Substitutions in a minibinder against a Prevotella single-stranded DNA-binding protein

The target was a single-stranded DNA-binding protein from Prevotella.

Target sequence: MTTMNQFTVSGNLCADAQIKEFKNTTSKILRIGIFINSSRKVENKTITTSAIFNAERWVKKEEMSSFDFLKKGQLVSIKGFFKAENYTDKDTQKEKTVIKCIATEICPVEKTQRNNEEPEAKEEEQAEK

Starting minibinder: DEKEEFWEEFEDLLEELQYMVEEAQREGPSPSIKAEIKSLIKLAKSLIKKVKSKNLEGFFASRIEQLEELIEMLEEILEEYDD

This is the structural model for those sequences.
């Protein structure tokens, strides 16, 4: 059984990481969103589009402090895989497939200061409220 | 609303059970993992019974099916870990 299912992306956090806690499980879900850029050339122009890449992972109680650095603006590198989950829409009762991005590694990217050239793309992002 | 509360309970338990399946497969058995699995299975079965007692099983049919599949997987894992 040979399959490939992995991603590697980098970008700046759109907001501080979000934590979801559970009543019956001590581990928690860490959720982060990063800006990612895609560039393509059309004739003599480079067109760049920016989008938010959302990833999540389970974090054990003893590992939580190692993720405290995940603050808005932090440049990170994320490795992980895609997980397809079946979801039933509450209102329509129709089955839907949702693709989740599961992070297996989240690392700070040190000394990469020139990657923050897109403050205008962030302007279109809703500031947290 | 009662339906909204059930929906949230299903969402949380589905995530917790899925996590335990993955954790048990990755880490192997330990007494704490076994105890946590047994507790989650009991809670999941209780939610299903509660929903059925309220005549809401049709509304939550897909959620019940997903939860039952995870329960079955966890029960098989527990049987393999018993010595």
């Amino acid at each position: 059984m040979t399959t490939m299912n992995q991603f590697t992306v980098s970008g700046n956090l759109c907001a501080d990481a979000q934590i979801k806690e559970f009543k019956n499980t001590t581990s928690k879900i860490l959720r982060i969103g990063i800006f990612i850029n895609s560039s393509r050339k059309v004739e003599n122009k480079t067109i760049t589009t920016s989008a938010i890449f959302n990833a999540e992972r389970w974090v054990k109680k003893e590992e939580m402090s190692s993720f405290d650095f995940l603050k808005k603006g932090q440049l990170v590198s994320i490795k992980g895989f895609f997980k397809a989950e079946n979801y039933t829409d509450k209102d329509t009762q129709k089955e839907k497939t949702v693709i989740k991005c599961i992070a297996t590694e989240i690392c700070p990217v040190e000394k990469t200061q020139r990657n923050n050239e897109e403050p205008e793309a962030k302007e279109e992002e809703q500031a947290e409220k | 609303d009662e339906k909204e509360e059930f929906w949230e309970e299903f969402e949380d338990l589905l995530e917790e059970l899925q996590y335990m399946v993955e954790e048990a497969q990755r880490e192997g058995p330990s007494p704490s993992i076994k105890a946590e699995i047994k507790s989650l299975i009991k809670l999941a079965k209780s939610l299903i019974k509660k929903v059925k007692s309220k005549n809401l099983e049709g509304f939550f049919a897909s959620r019940i099916e997903q939860l039952e599949e995870l329960i079955e997987m966890l029960e098989e894992i527990l049987e393999e870990y018993d010595d």

Every structure and every statement about binding here came from computation, with nothing measured by experiment.

The first candidate made one substitution, Trp7Asn, in the starting design, our initial baseline. Trp7, on the binder's first helix, rested against the target's Lys90. The change was computed to be unfavorable and was dropped. The binder could no longer be placed reliably, which suggested that the large indole ring helped to seat it.

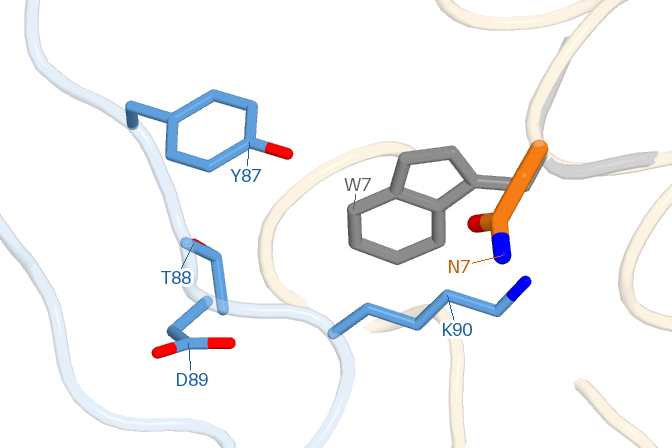
Trp7Asn overlaid on the earlier pose near target Thr88, Asp89 and Lys90, with the old side chain gray, the new one orange and target residues blue. These views use one predicted model apiece and draw its polar contacts as dashes; the description keeps to bonds found in a majority of the models.

Next came Glu15Met + Phe59Tyr. Glu15 formed salt bridges with the target's Lys20, Arg31 and Lys100 and touched its Phe22, but also sat near its negatively charged Glu56. Phe59, on the third helix, only grazed target Lys90 and Gln93. The pair was predicted to strengthen binding and became the baseline. Met15 lay against Lys20 and Phe22, and Tyr59 hydrogen-bonded to Gln93, although binder Glu23 lost its salt bridge to target Lys60. Relief of charge repulsion or the added hydroxyl could have helped, but neither substitution was tested alone.

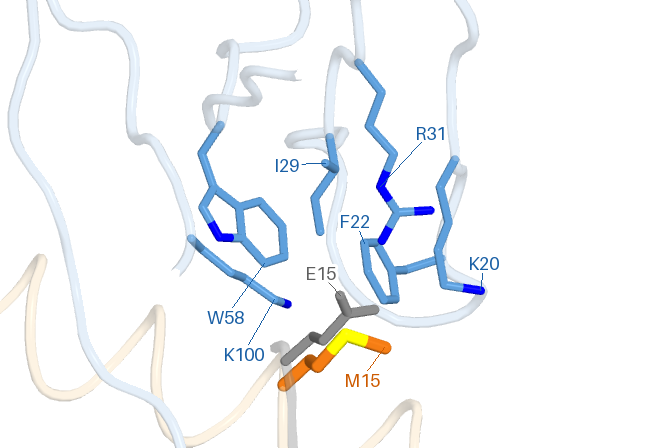
Glu15Met among target Lys20, Phe22, Arg31 and Lys100.

Leu43Ser changed a second-helix leucine that leaned on the target's Asn24. This candidate was superior by the score and was carried forward. Ser43 hydrogen-bonded to Asn24, binder Leu40 settled against the same residue, and the bridge from Glu23 to target Lys60 returned. The amide of Asn24 probably preferred a polar partner at this position.

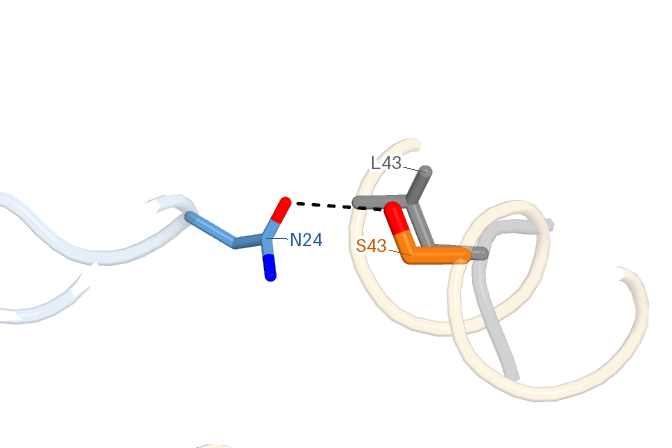
Leu43Ser beside target Asn24.

The fourth candidate was Ser43Glu + Arg63Asn + Gln66Lys. Ser43 had its hydrogen bond to target Asn24, while Arg63 and Gln66, on the third helix, just brushed target Thr88 and Glu95, respectively. The set was computed to be favorable, and all three entered the baseline. Glu43 lay against Asn24 without the hydrogen bond, Asn63 still scarcely reached Thr88, and Lys66 formed a salt bridge with Glu95. Binder Ser62 also gained a hydrogen bond to Thr88. The new charge pair was a plausible contributor, though its share could not be separated.

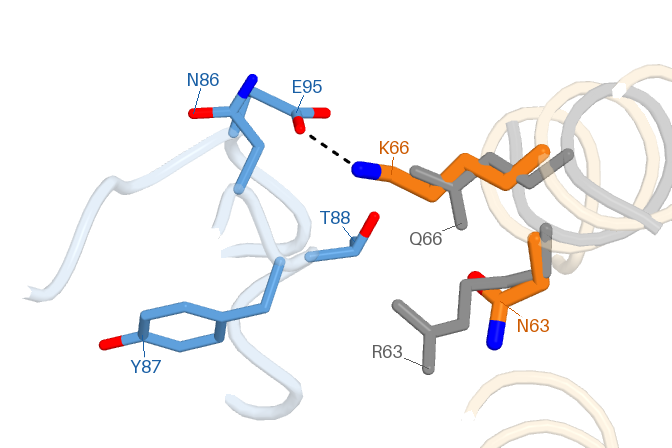
Gln66Lys and Arg63Asn near target Thr88 and Glu95.

In Tyr19His + Ser62Leu, both original residues were hydrogen-bonded to the target: Ser62 to Thr88, and Tyr19 to Ser27, with further contact at Thr25 and Trp58. Predicted binding was about unchanged, and the baseline stayed. His19 kept only Trp58, Leu62 touched Thr88, and binder Trp7 picked up target Gln93. The two hydrogen bonds were apparently dispensable, or their loss was offset.

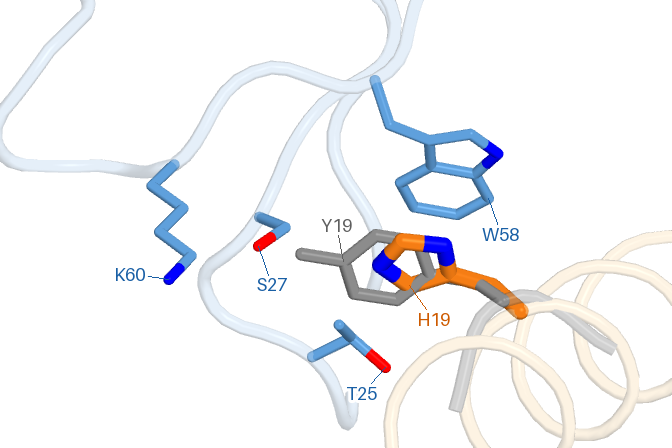
Tyr19His near target Thr25, Ser27 and Trp58.

Trp7Asn + Leu17Met + Tyr19His followed. By now Trp7 lay across the target's Thr88, Asp89 and Lys90. Leu17 had no lasting partner on the target, and Tyr19 met its Thr25, Ser27 and Trp58. The candidate was inferior by the score and was set aside. Asn7 retained only Lys90, His19 only Trp58, and Met17 gained nothing, while binder Glu4 lost a salt bridge to Lys90. Given the first candidate, the missing tryptophan was the likeliest cause.

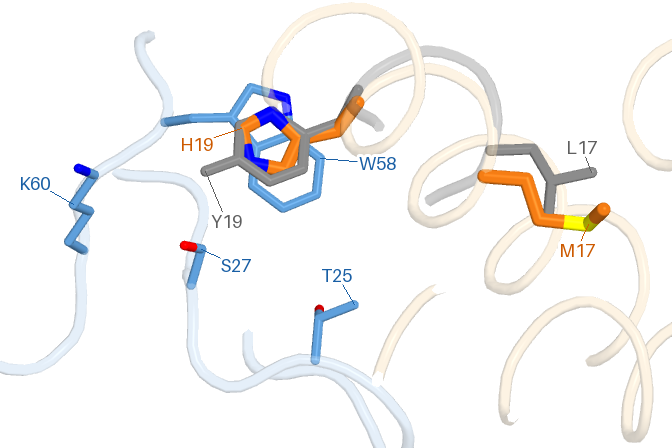
Tyr19His and Leu17Met, with target Thr25, Ser27 and Trp58.

Trp7Asn + Leu56Glu replaced that same ring over target Thr88, Asp89 and Lys90, along with a loop leucine that made no regular contact. It was predicted to weaken binding and was not kept. Glu56 found no partner, Asn7 reached only Lys90, and the Glu4 bridge vanished again. Asparagine seemed too small to cover this stretch of the target.

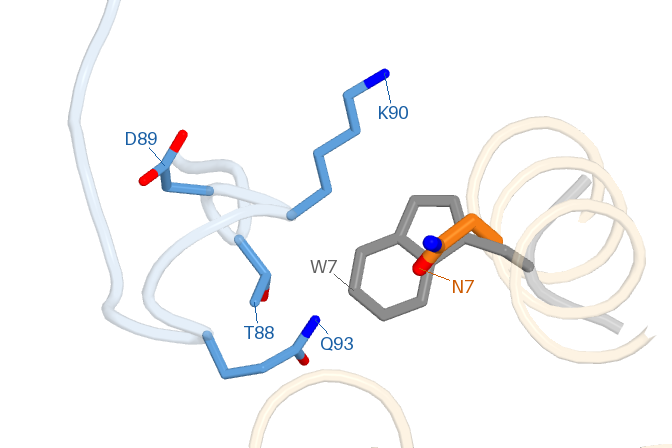
Trp7Asn beside target Thr88, Asp89 and Lys90.

The eighth candidate, Glu16Leu + Glu23Lys, altered two acids on the first helix. Glu16 nestled against the target's Phe22, Asn24 and Thr25, hydrogen-bonding to both backbone and side chains of the latter two, and Glu23 paired with target Lys60. The result was far inferior by the score, so the baseline held. Leu16 touched target Phe22, Thr25 and Trp58 without hydrogen bonds, Lys23 put a positive charge near Lys60, and binder Tyr19 came away from Thr25 and Ser27. Lost hydrogen bonds and new repulsion could both have contributed.

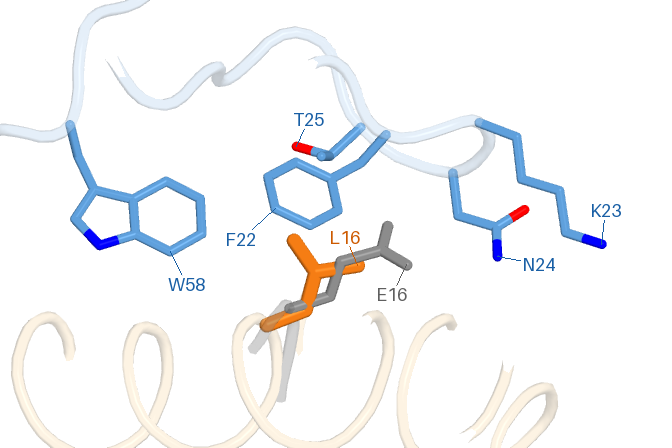
Glu16Leu with target Phe22, Asn24, Thr25 and Trp58.

Then came Trp7Asn + Glu8Asp + Glu23Leu. Trp7 covered target Thr88 through Lys90, Glu8 had no consistent contact, and Glu23 bridged to target Lys60. This set was computed to be strongly unfavorable and was discarded. The binder shifted on the target, none of the new residues held a contact, and Ser62 no longer rested on target Thr88. Removing holds near both ends of the first helix may have let it slip.

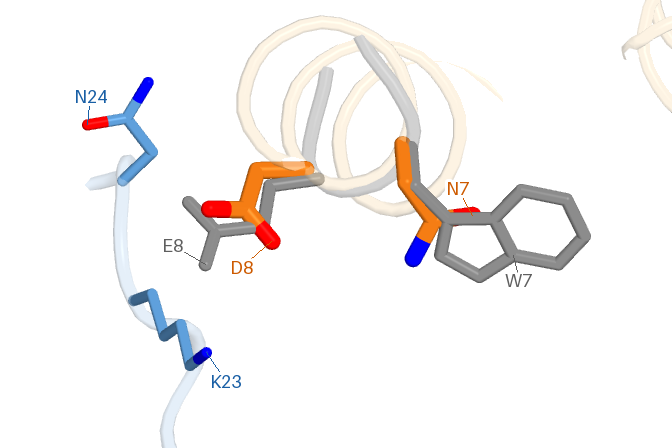
Trp7Asn and Glu8Asp, with the earlier binder overlaid on the new pose and target Lys23 and Asn24 drawn.

Glu16Lys + Glu23Lys reversed the charges of the glutamate bonded to target Asn24 and Thr25 and the one paired with target Lys60. It was predicted to weaken binding greatly and went no further. No dependable bound arrangement emerged, so there were no new contacts to read. A lysine side chain cannot accept hydrogen bonds as a carboxylate does, and Lys23 would presumably have repelled Lys60.

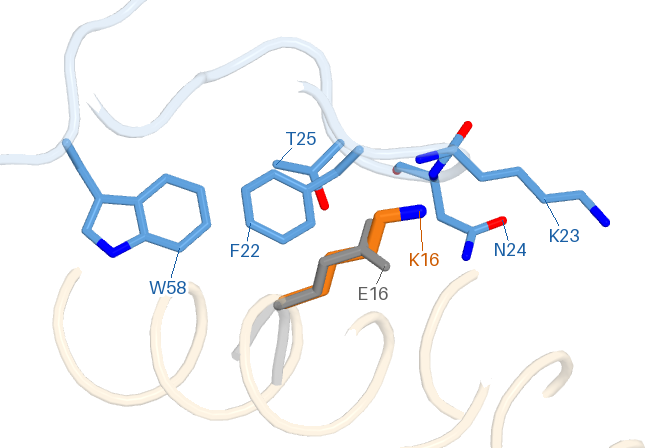
Glu16Lys overlaid on the earlier pose near target Phe22, Asn24 and Thr25.

The eleventh candidate applied Trp7Asn alone to the current baseline, where the ring spanned target Thr88, Asp89 and Lys90. It was inferior by the score, and tryptophan stayed. Asn7 made only glancing contact with Lys90. With nothing else changed, this supported the idea that the broad surface of the indole mattered.

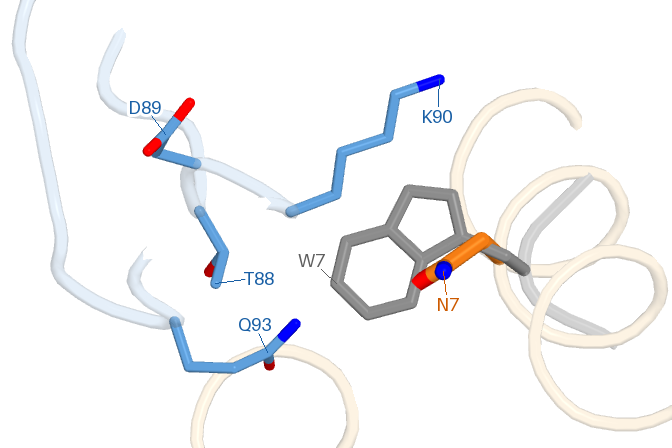
Trp7Asn with target Thr88, Asp89, Lys90 and Gln93.

Glu27Gln + Lys66Tyr exchanged two residues that formed salt bridges, Glu27 with target Lys60 and Lys66 with target Glu95. The exchange was computed to be unfavorable and was left behind. Gln27 hardly reached Lys60, and Tyr66 lay against target Asn86 instead. At least one of the charge pairs was probably useful, though this candidate could not show which.

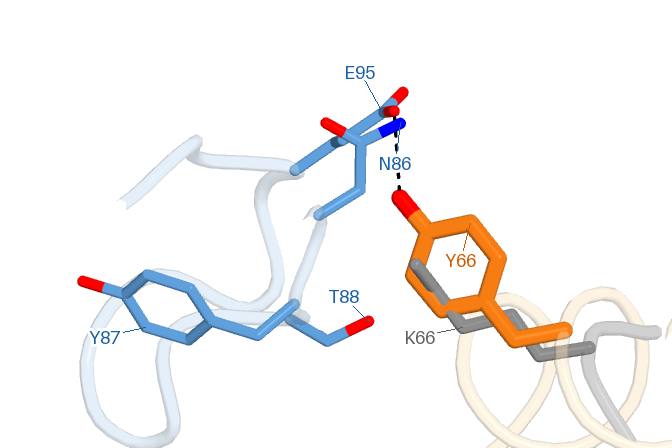
Lys66Tyr near target Asn86 and Glu95.

In Gln18Lys + Glu43Ser + Lys50Arg, the original Gln18 skimmed target Lys83, Glu43 touched target Asn24, and Lys50 had no stable contact. The candidate was roughly level by the score and was not adopted. Lys18 grazed target Asn86, Ser43 recovered its hydrogen bond to Asn24, and Arg50 remained unengaged. Either polar residue seemed acceptable at position 43.

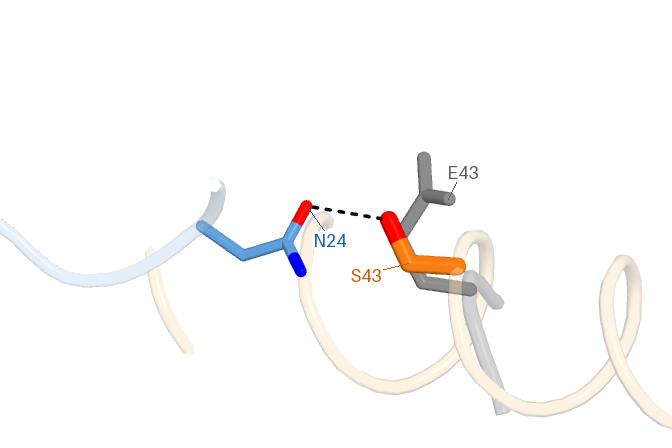
Glu43Ser beside target Asn24.

Tyr19His was then tried by itself, replacing the ring that met target Thr25, Ser27 and Trp58. It was computed to be about neutral, and the baseline kept tyrosine. His19 held only Trp58, while binder Ser62 gained a hydrogen bond to target Glu95. An aromatic ring against Trp58 may have been enough here.

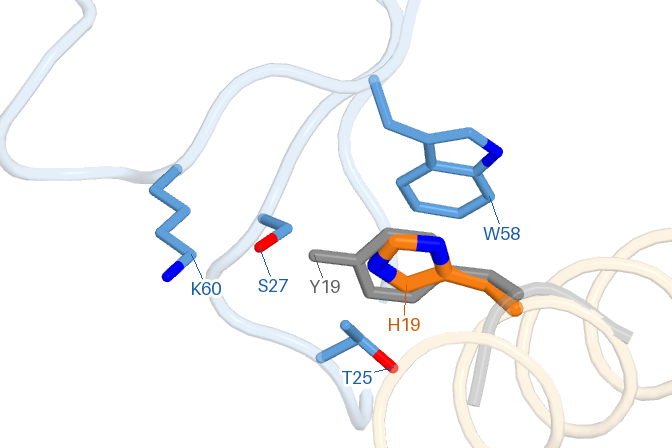
Tyr19His with target Thr25, Ser27, Trp58 and Lys60.

Leu13Asp changed a first-helix leucine that only brushed target Asn24. Binding was predicted to weaken sharply, and the substitution was rejected. The binder had no trustworthy placement on the target. So faint a contact did not explain the loss; perhaps the leucine supported the helical bundle, where a partly buried charge would be costly.

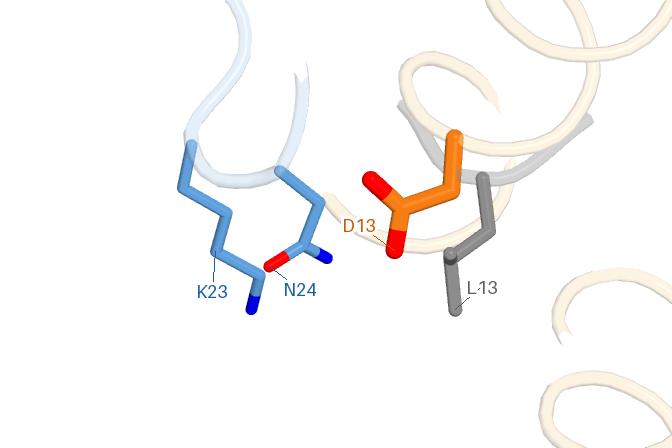
Leu13Asp near target Lys23 and Asn24.

Asn55Gly removed a side chain from a binder loop position with no persistent target contact. The candidate was about even by the score, leaving the baseline as it was. Gly55 also stayed clear of the target, which probably explained the indifference.

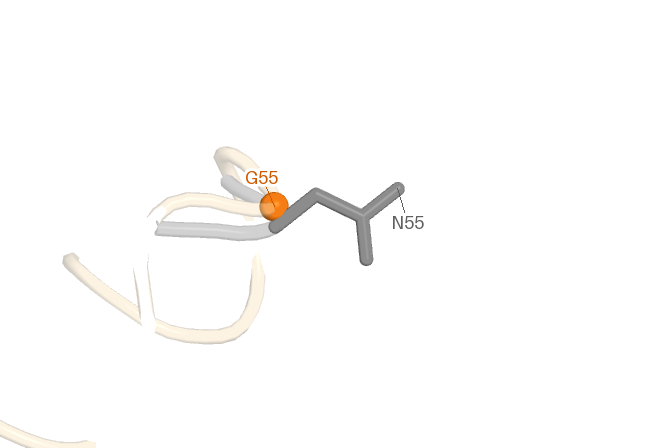
Asn55Gly, with no target residue close enough to draw.

Leu13Thr returned to the leucine at the fringe of target Asn24. It was computed to be unfavorable, though less so than aspartate, and leucine remained. Thr13 made no steady contact with the target. Again the contacts explained little, but a small, uncharged residue might have disturbed the binder's own packing less than a charged one.

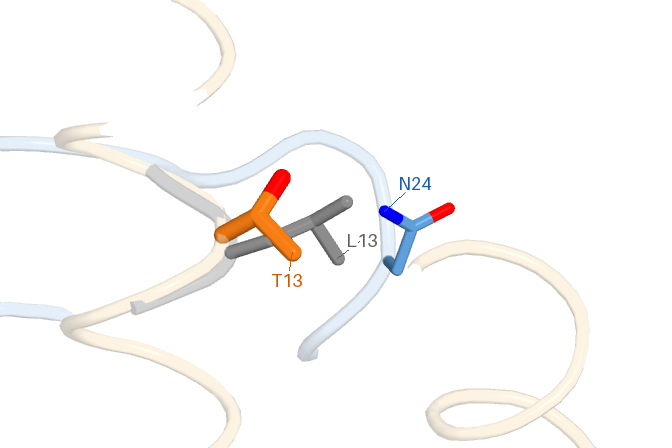
Leu13Thr beside target Asn24.

The best design overall was the fourth candidate, carrying Glu15Met + Leu43Glu + Phe59Tyr + Arg63Asn + Gln66Lys relative to the start. It was far superior to the starting design by the score, and its interface was predicted with confidence.

Final sequence: DEKEEFWEEFEDLLMELQYMVEEAQREGPSPSIKAEIKSLIKEAKSLIKKVKSKNLEGYFASNIEKLEELIEMLEEILEEYDD

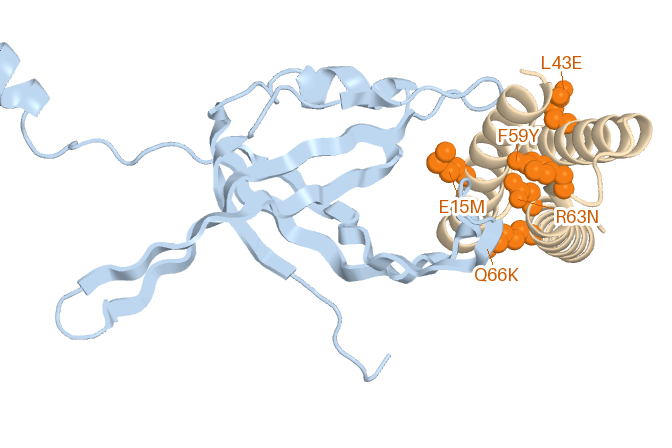
The final complex, with the target pale blue, the binder pale orange and side chains that differ from the start as orange spheres.

What, then, did this target want? The predictions favored a first helix rich in acids: Glu16 hydrogen-bonded to the target's loop at Asn24 and Thr25, and Glu23 and Glu27 faced its Lys60. Binder Glu4, Asp12 and Glu22 paired with target Lys90, Lys20 and Lys83, respectively, but were never varied. The same helix did best with a large ring at position 7, over target Thr88 through Lys90, and with leucine at 13, while tyrosine or histidine served at 19, against target Trp58.

The predictions also favored a polar residue at 43, beside target Asn24. Within combined substitutions, they favored methionine at 15 against target Lys20 and Phe22, tyrosine at 59 toward target Gln93, and lysine at 66 opposite target Glu95. They argued against shrinking Trp7 to asparagine, making position 13 polar or charged, and trading the glutamates at 16 and 23 for hydrophobic or positive side chains, although those two were only ever changed alongside other residues.